# A minibinder on the strand edge and helix of a putative thioesterase

The surface covered by this binder consisted of an exposed β-strand near the target's N-terminus, the face of an adjacent helix and a few neighboring loops. The target was a putative thioesterase from Owenweeksia hongkongensis, and the starting design was an 83-residue minibinder. All structures and outcomes described here are computed predictions, plausible but untested by experiment.

Target sequence: MTAKHSISFTVRDSEIDDMGHVNNVVYLKWVQDVAISHWYSVAEPDDLENYKWVVRRHELDYLKAAMPNDIITATTWIESLEGVSSIRMVEIKRGDTILAKAKTTWIMLDAKTGRPARVTQKMQDSFLI

Starting binder sequence: MKLKKKLSKYYKGDLDFSKEDIENIIKILKENKKNVNPKAKEPIHIYPGPPTLGPDKKPKDYIVIIANQIDEVIKIFEEVLKE

This is the structural model for those sequences.
């Protein structure tokens, strides 16, 4: 079994640019949406209160356009979770067709101080299995 | 109210789904059924449109399923449409 997490939804007209395709910035929104969904799905209540994540780097490959009324599935998994950071992978699909791939470096911060905080063993156990 | 109870196992949020929202969720469920491993255990979070956050910045107004629940949940939503 893999430690994957997915969100699925429809594209709406408000996300379409003048060329009739989903704007590339919207793919980045979806990358962050599935990451946020995964965090709130797995994290314990104390972790939700004590920690927050900020993006250090997004790497996106835009492979195919998303179109009006497409059904999108964004799937994510953590490739590494150690020190103060995680490497998160995302695939954005329409059915079996990969539309975009992302690799995001996230940094965990103490919510009160704003300083980098070390990932706990409990978090590693929750997100990597 | 029995249908709401049946959905409470799966639903996360406060917003009542419109008829259009329910139709979209059924379409998404059917599409996911075609493409997921039926033995997969990872959860799928389904939104009727673009993913939403509540005022507290937490995800809201979605359902959570695993692959082997898809047929059951389709039937529940189809019953809701008939009412």
């Amino acid at each position: 079994m893999t430690a994957k997490h997915s969100i699925s939804f429809t594209v709406r007209d408000s996300e379409i640019d003048d060329m009739g395709h989903v704007n590339n910035v919207v793919y980045l929104k979806w990358v962050q949406d599935v990451a946020i969904s995964h965090w709130y799905s797995v994290a314990e209540p104390d972790d939700l209160e004590n920690y927050k994540w900020v993006v250090r780097r997004h790497e996106l490959d835009y492979l195919k356009a998303a179109m009006p009324n497409d059904i999108i599935t964004a799937t994510t998994w953590i490739e590494s979770l150690e020190g103060v950071s995680s490497i998160r992978m995302v695939e954005i699909k329409r059915g079996d067709t990969i539309l975009a791939k992302a690799k995001t470096t996230w940094i965990m911060l103490d919510a009160k101080t704003g300083r980098p905080a070390r990932v706990t063993q409990k978090m590693q156990d929750s997100f990597l299995i | 109210m029995k249908l709401k109870k049946k959905l409470s196992k799966y639903y996360k949020g406060d917003l009542d789904f419109s008829k259009e929202d329910i139709e979209n969720i059924i379409k998404i469920l059917k599409e996911n059924k075609k493409n997921v491993n039926p033995k997969a255990k990872e959860p799928i979070h389904i939104y009727p449109g673009p993913p939403t956050l509540g005022p507290d910045k937490k995800p809201k107004d979605y359902i959570v399923i695993i692959a082997n629940q898809i047929d059951e949940v389709i039937k529940i939503f189809e019953e809701v449409l008939k009412e």

At the start, the binder's His45 and Tyr47 paired through their backbones with Ser6 and Ser8 of the target strand. The binder's second helix laid Ile28 against target Ser8, Phe9, Thr10 and Ile71, while a long binder loop ran past target Arg12 to the helix bearing Asp33, Ile36 and Tyr40. Each variant was made from, and compared with, the best design up to that point, called the working design.

## The long loop and the approach to the strand

With G49K, predicted binding went up. The binder's Gly49, early in the long loop, had only grazed target Phe9, Thr10 and Arg12, and lysine made no lasting contact of its own. Elsewhere, binder Pro50 gained a backbone hydrogen bond to target Arg12 and the binder helix gained contacts with target Ile71 and Thr73, although the loop lost some packing on the target helix. Replacing a flexible glycine may have restricted the loop to a more useful shape. G49K entered the working design.

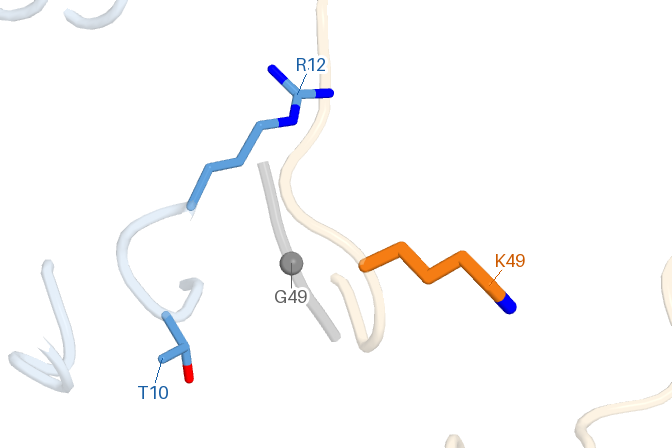
G49K near target Thr10 and Arg12, with the old side chain gray, the new one orange and target residues blue. These views use one predicted model apiece and draw its polar contacts as dashes; some don't hold up in repeat predictions, and the text doesn't count them.

The variant combining T52V and D56E was predicted to associate less readily than the working design. In the binder loop, Thr52 had hydrogen-bonded to target Arg12, whereas valine, similar in shape but lacking the hydroxyl, held no contact. Binder Asp56 had formed a salt bridge with target Lys52, but glutamate merely brushed target Tyr40. Binder Leu53 also lost contacts with the target helix. Either replacement could have been responsible, and neither was kept.

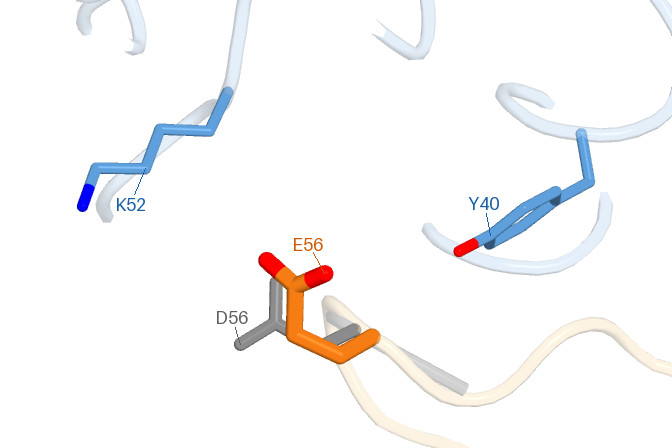
D56E beside target Tyr40 and Lys52.

E42R was predicted to impair binding. The binder's Glu42, in the loop before its pairing strand, lay against target Lys4, and arginine did too. However, binder Pro43 and Ile44 lost their contacts with target Ser6, and binder Asn32 lost its hydrogen bond to target Thr73. The cost seemed to lie in this loosening around the strand, so glutamate stayed.

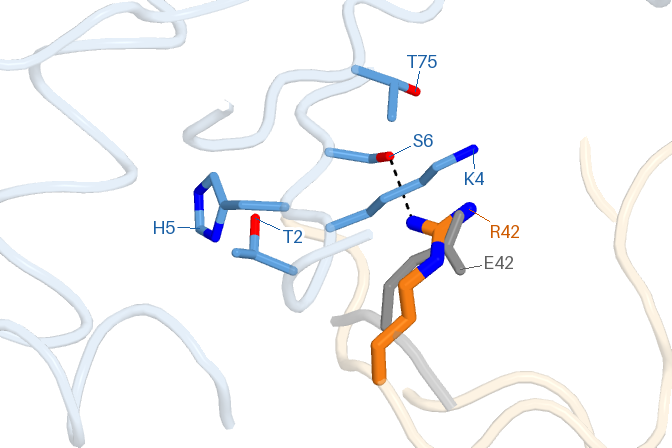
E42R alongside target Lys4, His5 and Ser6.

For P55Y, the prediction was no real change in binding. The backbone of binder Pro55 had hydrogen-bonded to target Tyr40. Tyrosine instead rested on target Lys52 and hydrogen-bonded to the backbone of target Trp53, while binder Asp56 lost its salt bridge. The gains and losses apparently balanced, and proline was retained.

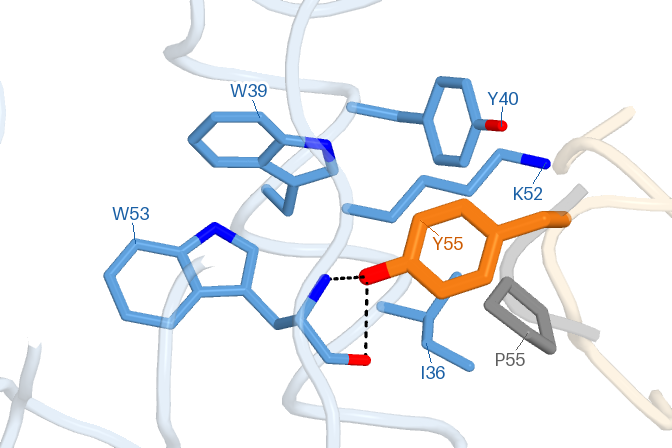
P55Y among target Tyr40, Lys52 and Trp53.

## Contacts along the target's strands and helix

With N32H and K57L together, predicted binding fell sharply. On the binder helix, histidine preserved the hydrogen bonds of Asn32 to target Ser8 and Thr73 and added packing against both. In the loop, Lys57 had scarcely reached target Tyr40, while leucine made a backbone hydrogen bond to it. Yet binder Asn35, Pro43 and His45 lost contacts with target Gly95, Ser6 and Ser37, respectively. Local gains thus came with losses elsewhere, and the blame could not be assigned to either replacement. Both were dropped.

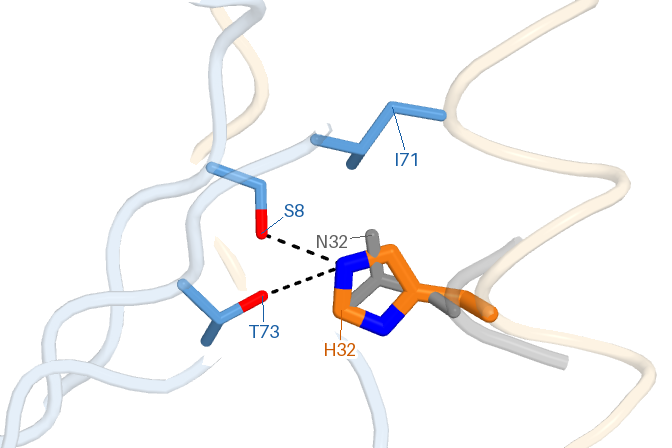
N32H with target Ser8, Ile71 and Thr73.

The L53V variant was expected to associate less readily. Binder Leu53 had lain against Asp33, Ile36 and Ser37 of the target helix, with a backbone hydrogen bond to Asp33. Valine sustained none of this, and contacts near the start of the target strand also disappeared. Shorter and branched next to the backbone, valine probably could not reach the helix as leucine did. Leucine remained.

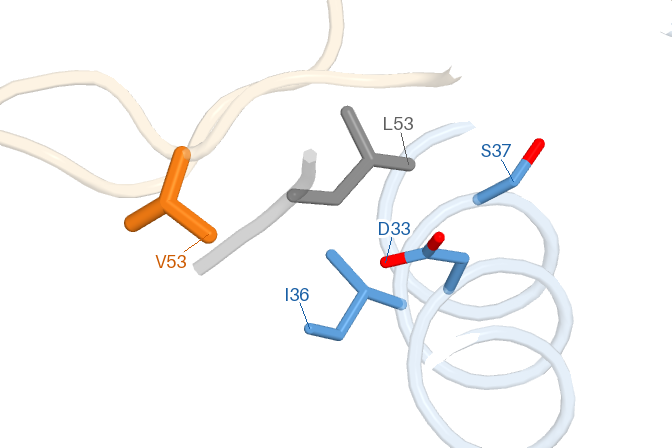
L53V facing target Asp33, Ile36 and Ser37.

## The polar site around Arg12 and the flanks of the interface

P50S was predicted to improve binding. Binder Pro50 had rested on target Arg12 and hydrogen-bonded to it through the backbone. Serine kept those contacts, packed against target Phe9, formed a backbone-to-backbone hydrogen bond with target Thr10 and hydrogen-bonded to target Glu15, Lys29 and Trp30. Proline has neither a backbone NH nor a polar side chain, whereas serine offers both in very little space, which likely suited this polar site. Despite some losses farther away, P50S joined the working design.

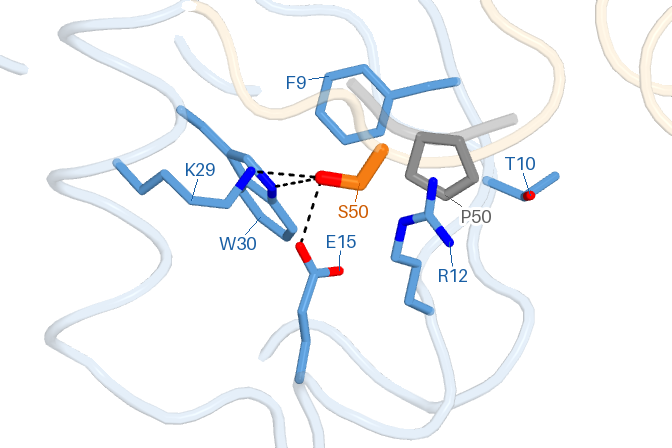
P50S surrounded by target Phe9, Thr10, Arg12, Glu15, Lys29 and Trp30.

For N24S with K57W, the prediction was reduced binding. On the binder helix, Asn24 had packed against target Thr10, and serine hydrogen-bonded to it instead. Binder Lys57 by now made a backbone hydrogen bond to target Tyr40, but tryptophan found no stable contact despite its large surface. Either the lost packing or the lost loop contact might have mattered, and the pair was set aside.

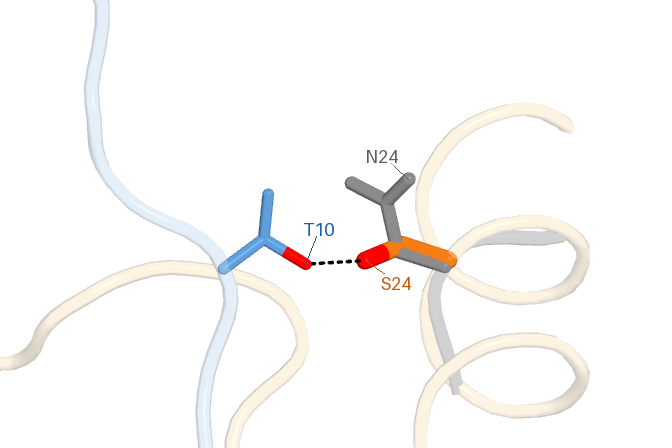
N24S next to target Thr10.

With D56E alone, predicted binding stayed where it was. Both aspartate and glutamate in the binder loop formed the salt bridge with target Lys52, whose flexible side chain could presumably accommodate either length. This cast suspicion on T52V in the earlier pair, although the working design had changed in between. Aspartate was kept.

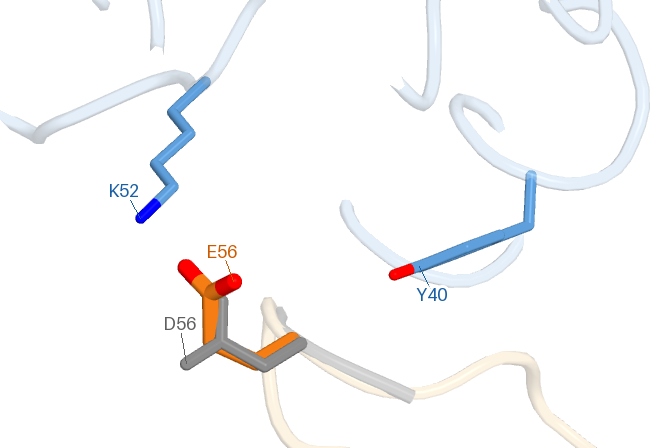
D56E near target Tyr40 and Lys52.

The E42R variant, now built on the design containing Ser50, was predicted to associate about as readily as the working design. Binder Glu42 only grazed target Lys4, while arginine packed against it. The contact between binder Pro43 and target Ser6 was already gone, so there may have been less to disturb than before. Arginine had helped in neither setting and was not adopted.

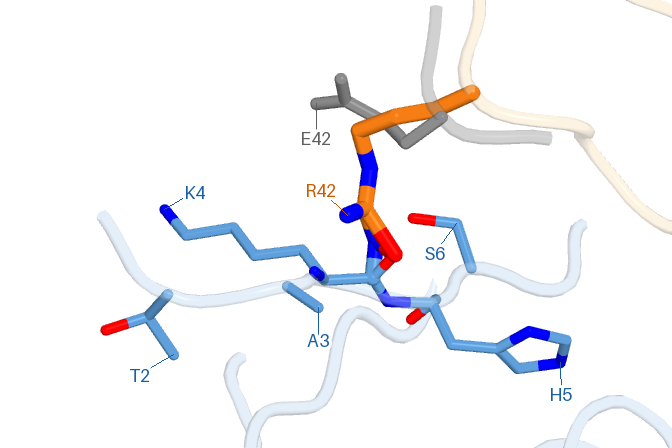
E42R beside target Thr2, Lys4 and Ser6.

## The loop between Arg12 and the target helix

S50D with L53R was predicted to impair binding severely. At binder position 50, aspartate traded serine's hydrogen-bond network for salt bridges with target Arg12 and Lys29, and brought its negative charge close to target Asp33. At binder position 53, arginine kept none of leucine's contacts with the target helix. Binder Asn24 and Ile28 also stopped packing on target Thr10. With both loop sites disrupted, their shares of the damage were unclear, and neither replacement was retained.

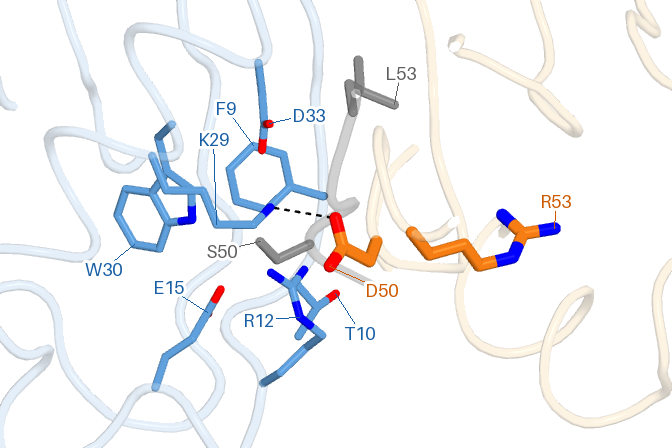
S50D and L53R with target Arg12, Glu15, Lys29 and Asp33.

For S50D alone, the prediction was again a large loss of binding. The binder's aspartate formed a salt bridge with target Lys29 but sat near the like charges of target Glu15 and Asp33. Serine's backbone pairing with target Thr10 vanished, as did the binder helix's packing on that residue. Repulsion and lost hydrogen bonds probably outweighed the salt bridge. S50D was therefore sufficient for a large drop, leaving the effect of L53R unknown. Serine stayed.

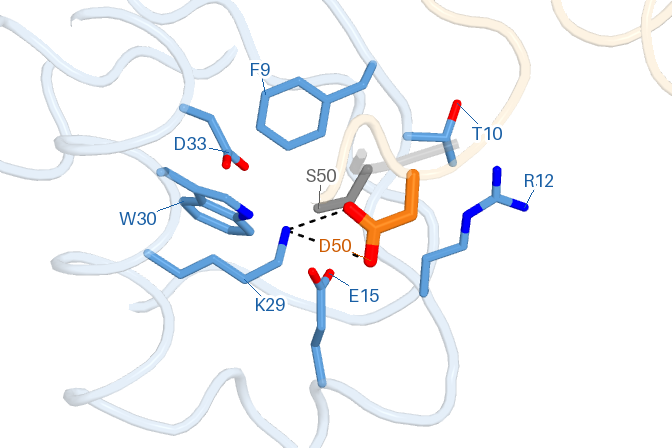
S50D among target Thr10, Glu15, Lys29 and Asp33.

With N35H and L53Y, predicted binding rose. On the binder helix, Asn35 had touched target Gly95, and histidine extended that packing to target Asp96, with a hydrogen bond as well. In the loop, tyrosine gave up leucine's contact with target Ser37 but packed on target Asp33 and Ile36 and hydrogen-bonded to Asp33. Binder Ser50 exchanged its bonds to target Lys29 and Trp30 for another to Arg12. Both new side chains combine a flat ring with a polar group, a plausible match for surfaces bearing an aspartate. Neither was tested alone, and both entered the working design.

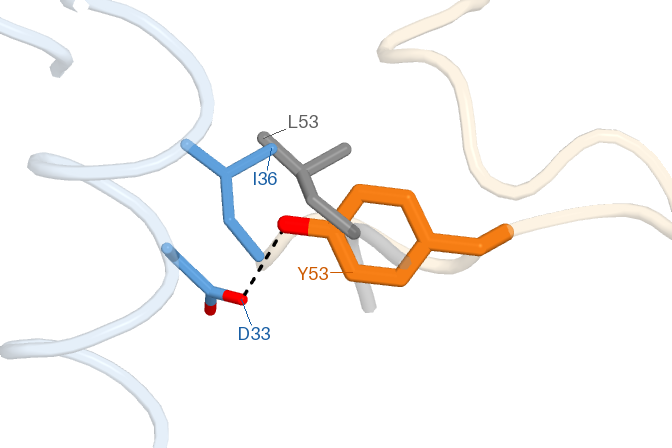
L53Y against target Asp33 and Ile36, with the old binder laid onto the new pose.

The K49S variant was expected to associate about as readily as the working design. Binder Lys49 by now rested on target Arg12, and serine did likewise while adding a hydrogen bond to target Thr10. Lysine's charge and length thus seemed dispensable, consistent with the earlier gain having come from removing glycine. Lysine was left in place.

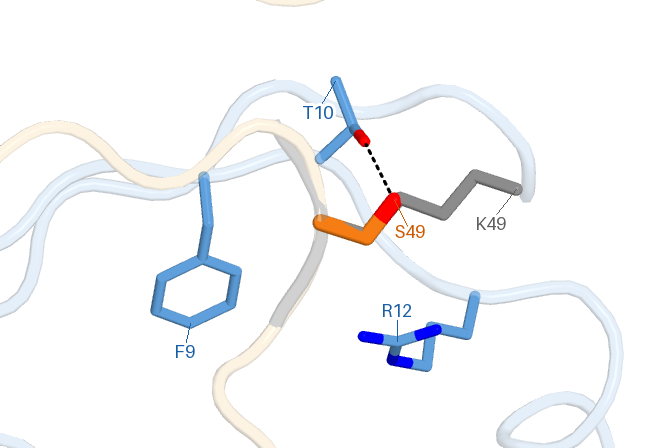
K49S near target Phe9, Thr10 and Arg12.

N24L with P51W was predicted to weaken binding. Leucine on the binder helix hardly reached target Thr10, where Asn24 had packed. In the loop, tryptophan kept the contacts of Pro51 with target Lys29 and Asp33, but lay against target Ile36 instead of Phe9. Binder Ser50 also lost a hydrogen bond to target Arg12. The bulky ring may have displaced the loop, though the two replacements were not separated. Neither was kept.

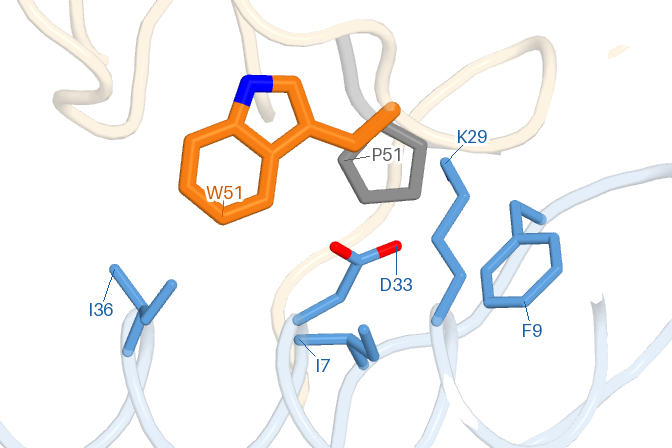
P51W with target Phe9, Lys29, Asp33 and Ile36.

For S50Q, the prediction was weaker binding. The binder's glutamine still hydrogen-bonded to target Glu15 and reached the backbone of target Thr10, but serine's backbone-to-backbone pairing and its packing on target Phe9 were lost. Binder Asn24, Ile28 and Pro48 also lost contacts with Thr10, and gains near target Lys4 and Ser6 did not compensate. Being neutral and polar was apparently not enough, since the site seemed to need a small residue too. Serine was retained.

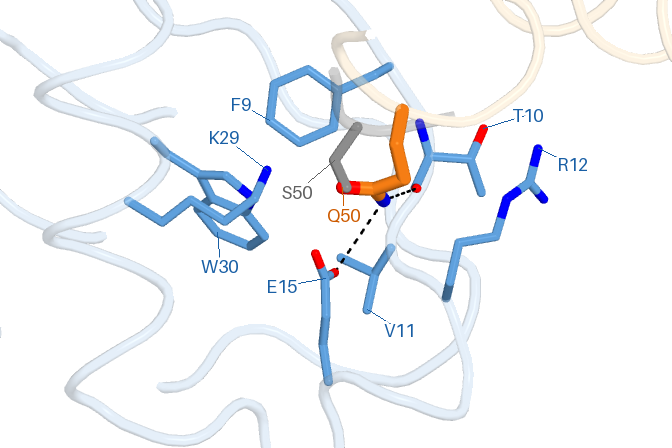
S50Q among target Phe9, Thr10, Arg12 and Glu15.

## The far end of the loop at Tyr40

With K58R, predicted binding was essentially unchanged. Lysine and arginine at this binder position both lay against target Tyr40, presumably because either long side chain could cover the ring. Lysine stayed.

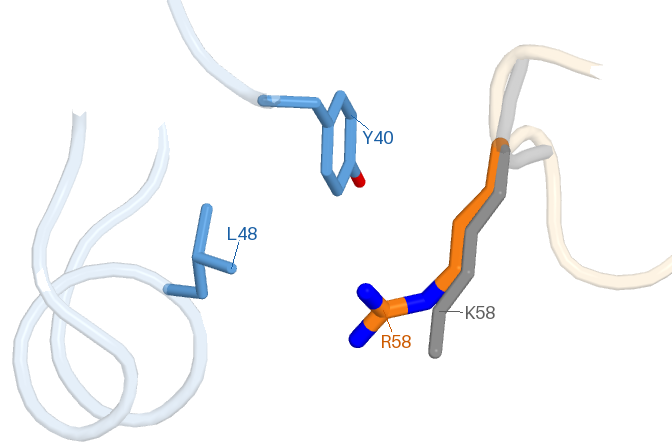
K58R near target Tyr40 and Leu48.

## The assembled interface

The best design overall carried N35H, G49K, P50S and L53Y. It was predicted to bind far better than the starting design, with a confidently modelled interface.

Final binder sequence: MKLKKKLSKYYKGDLDFSKEDIENIIKILKENKKHVNPKAKEPIHIYPKSPTYGPDKKPKDYIVIIANQIDEVIKIFEEVLKE

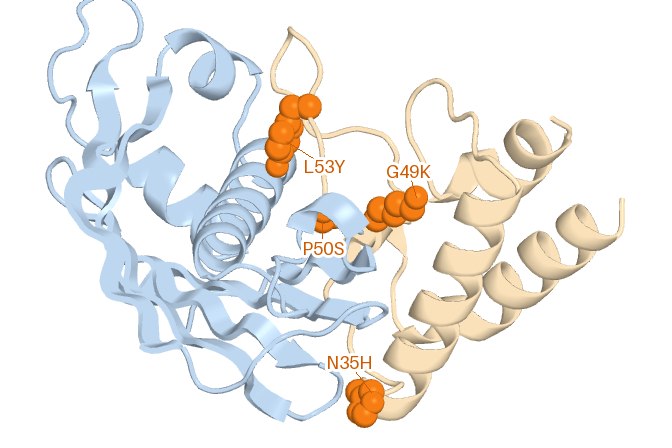
The whole final complex, with the target pale blue, the binder pale orange and the side chains that differ from the start as orange spheres.

For this target, the predictions favored backbone pairing along Ser6, Ser8 and Thr10, supplied by binder His45, Tyr47 and Ser50. Beside it, hydrophobic binder Ile28 covered target Phe9, Thr10 and Ile71, and binder Asn32 hydrogen-bonded to target Ser8. The clearest preference was at binder position 50, for a small, neutral hydrogen-bonding residue facing target Arg12 and Glu15, flanked by a residue other than glycine at 49 and the original proline at 51.

At binder position 53, the predictions favored a side chain able to reach target Asp33 and Ile36, either leucine or tyrosine, the latter together with binder His35 against target Asp96. Binder Lys58 and Pro59 covered target Tyr40, and conservative changes at binder positions 56 and 58 were tolerated. The predictions argued against a negative charge or a long side chain at binder position 50, against valine at 53, and against new local contacts that came at the expense of those along the target strand.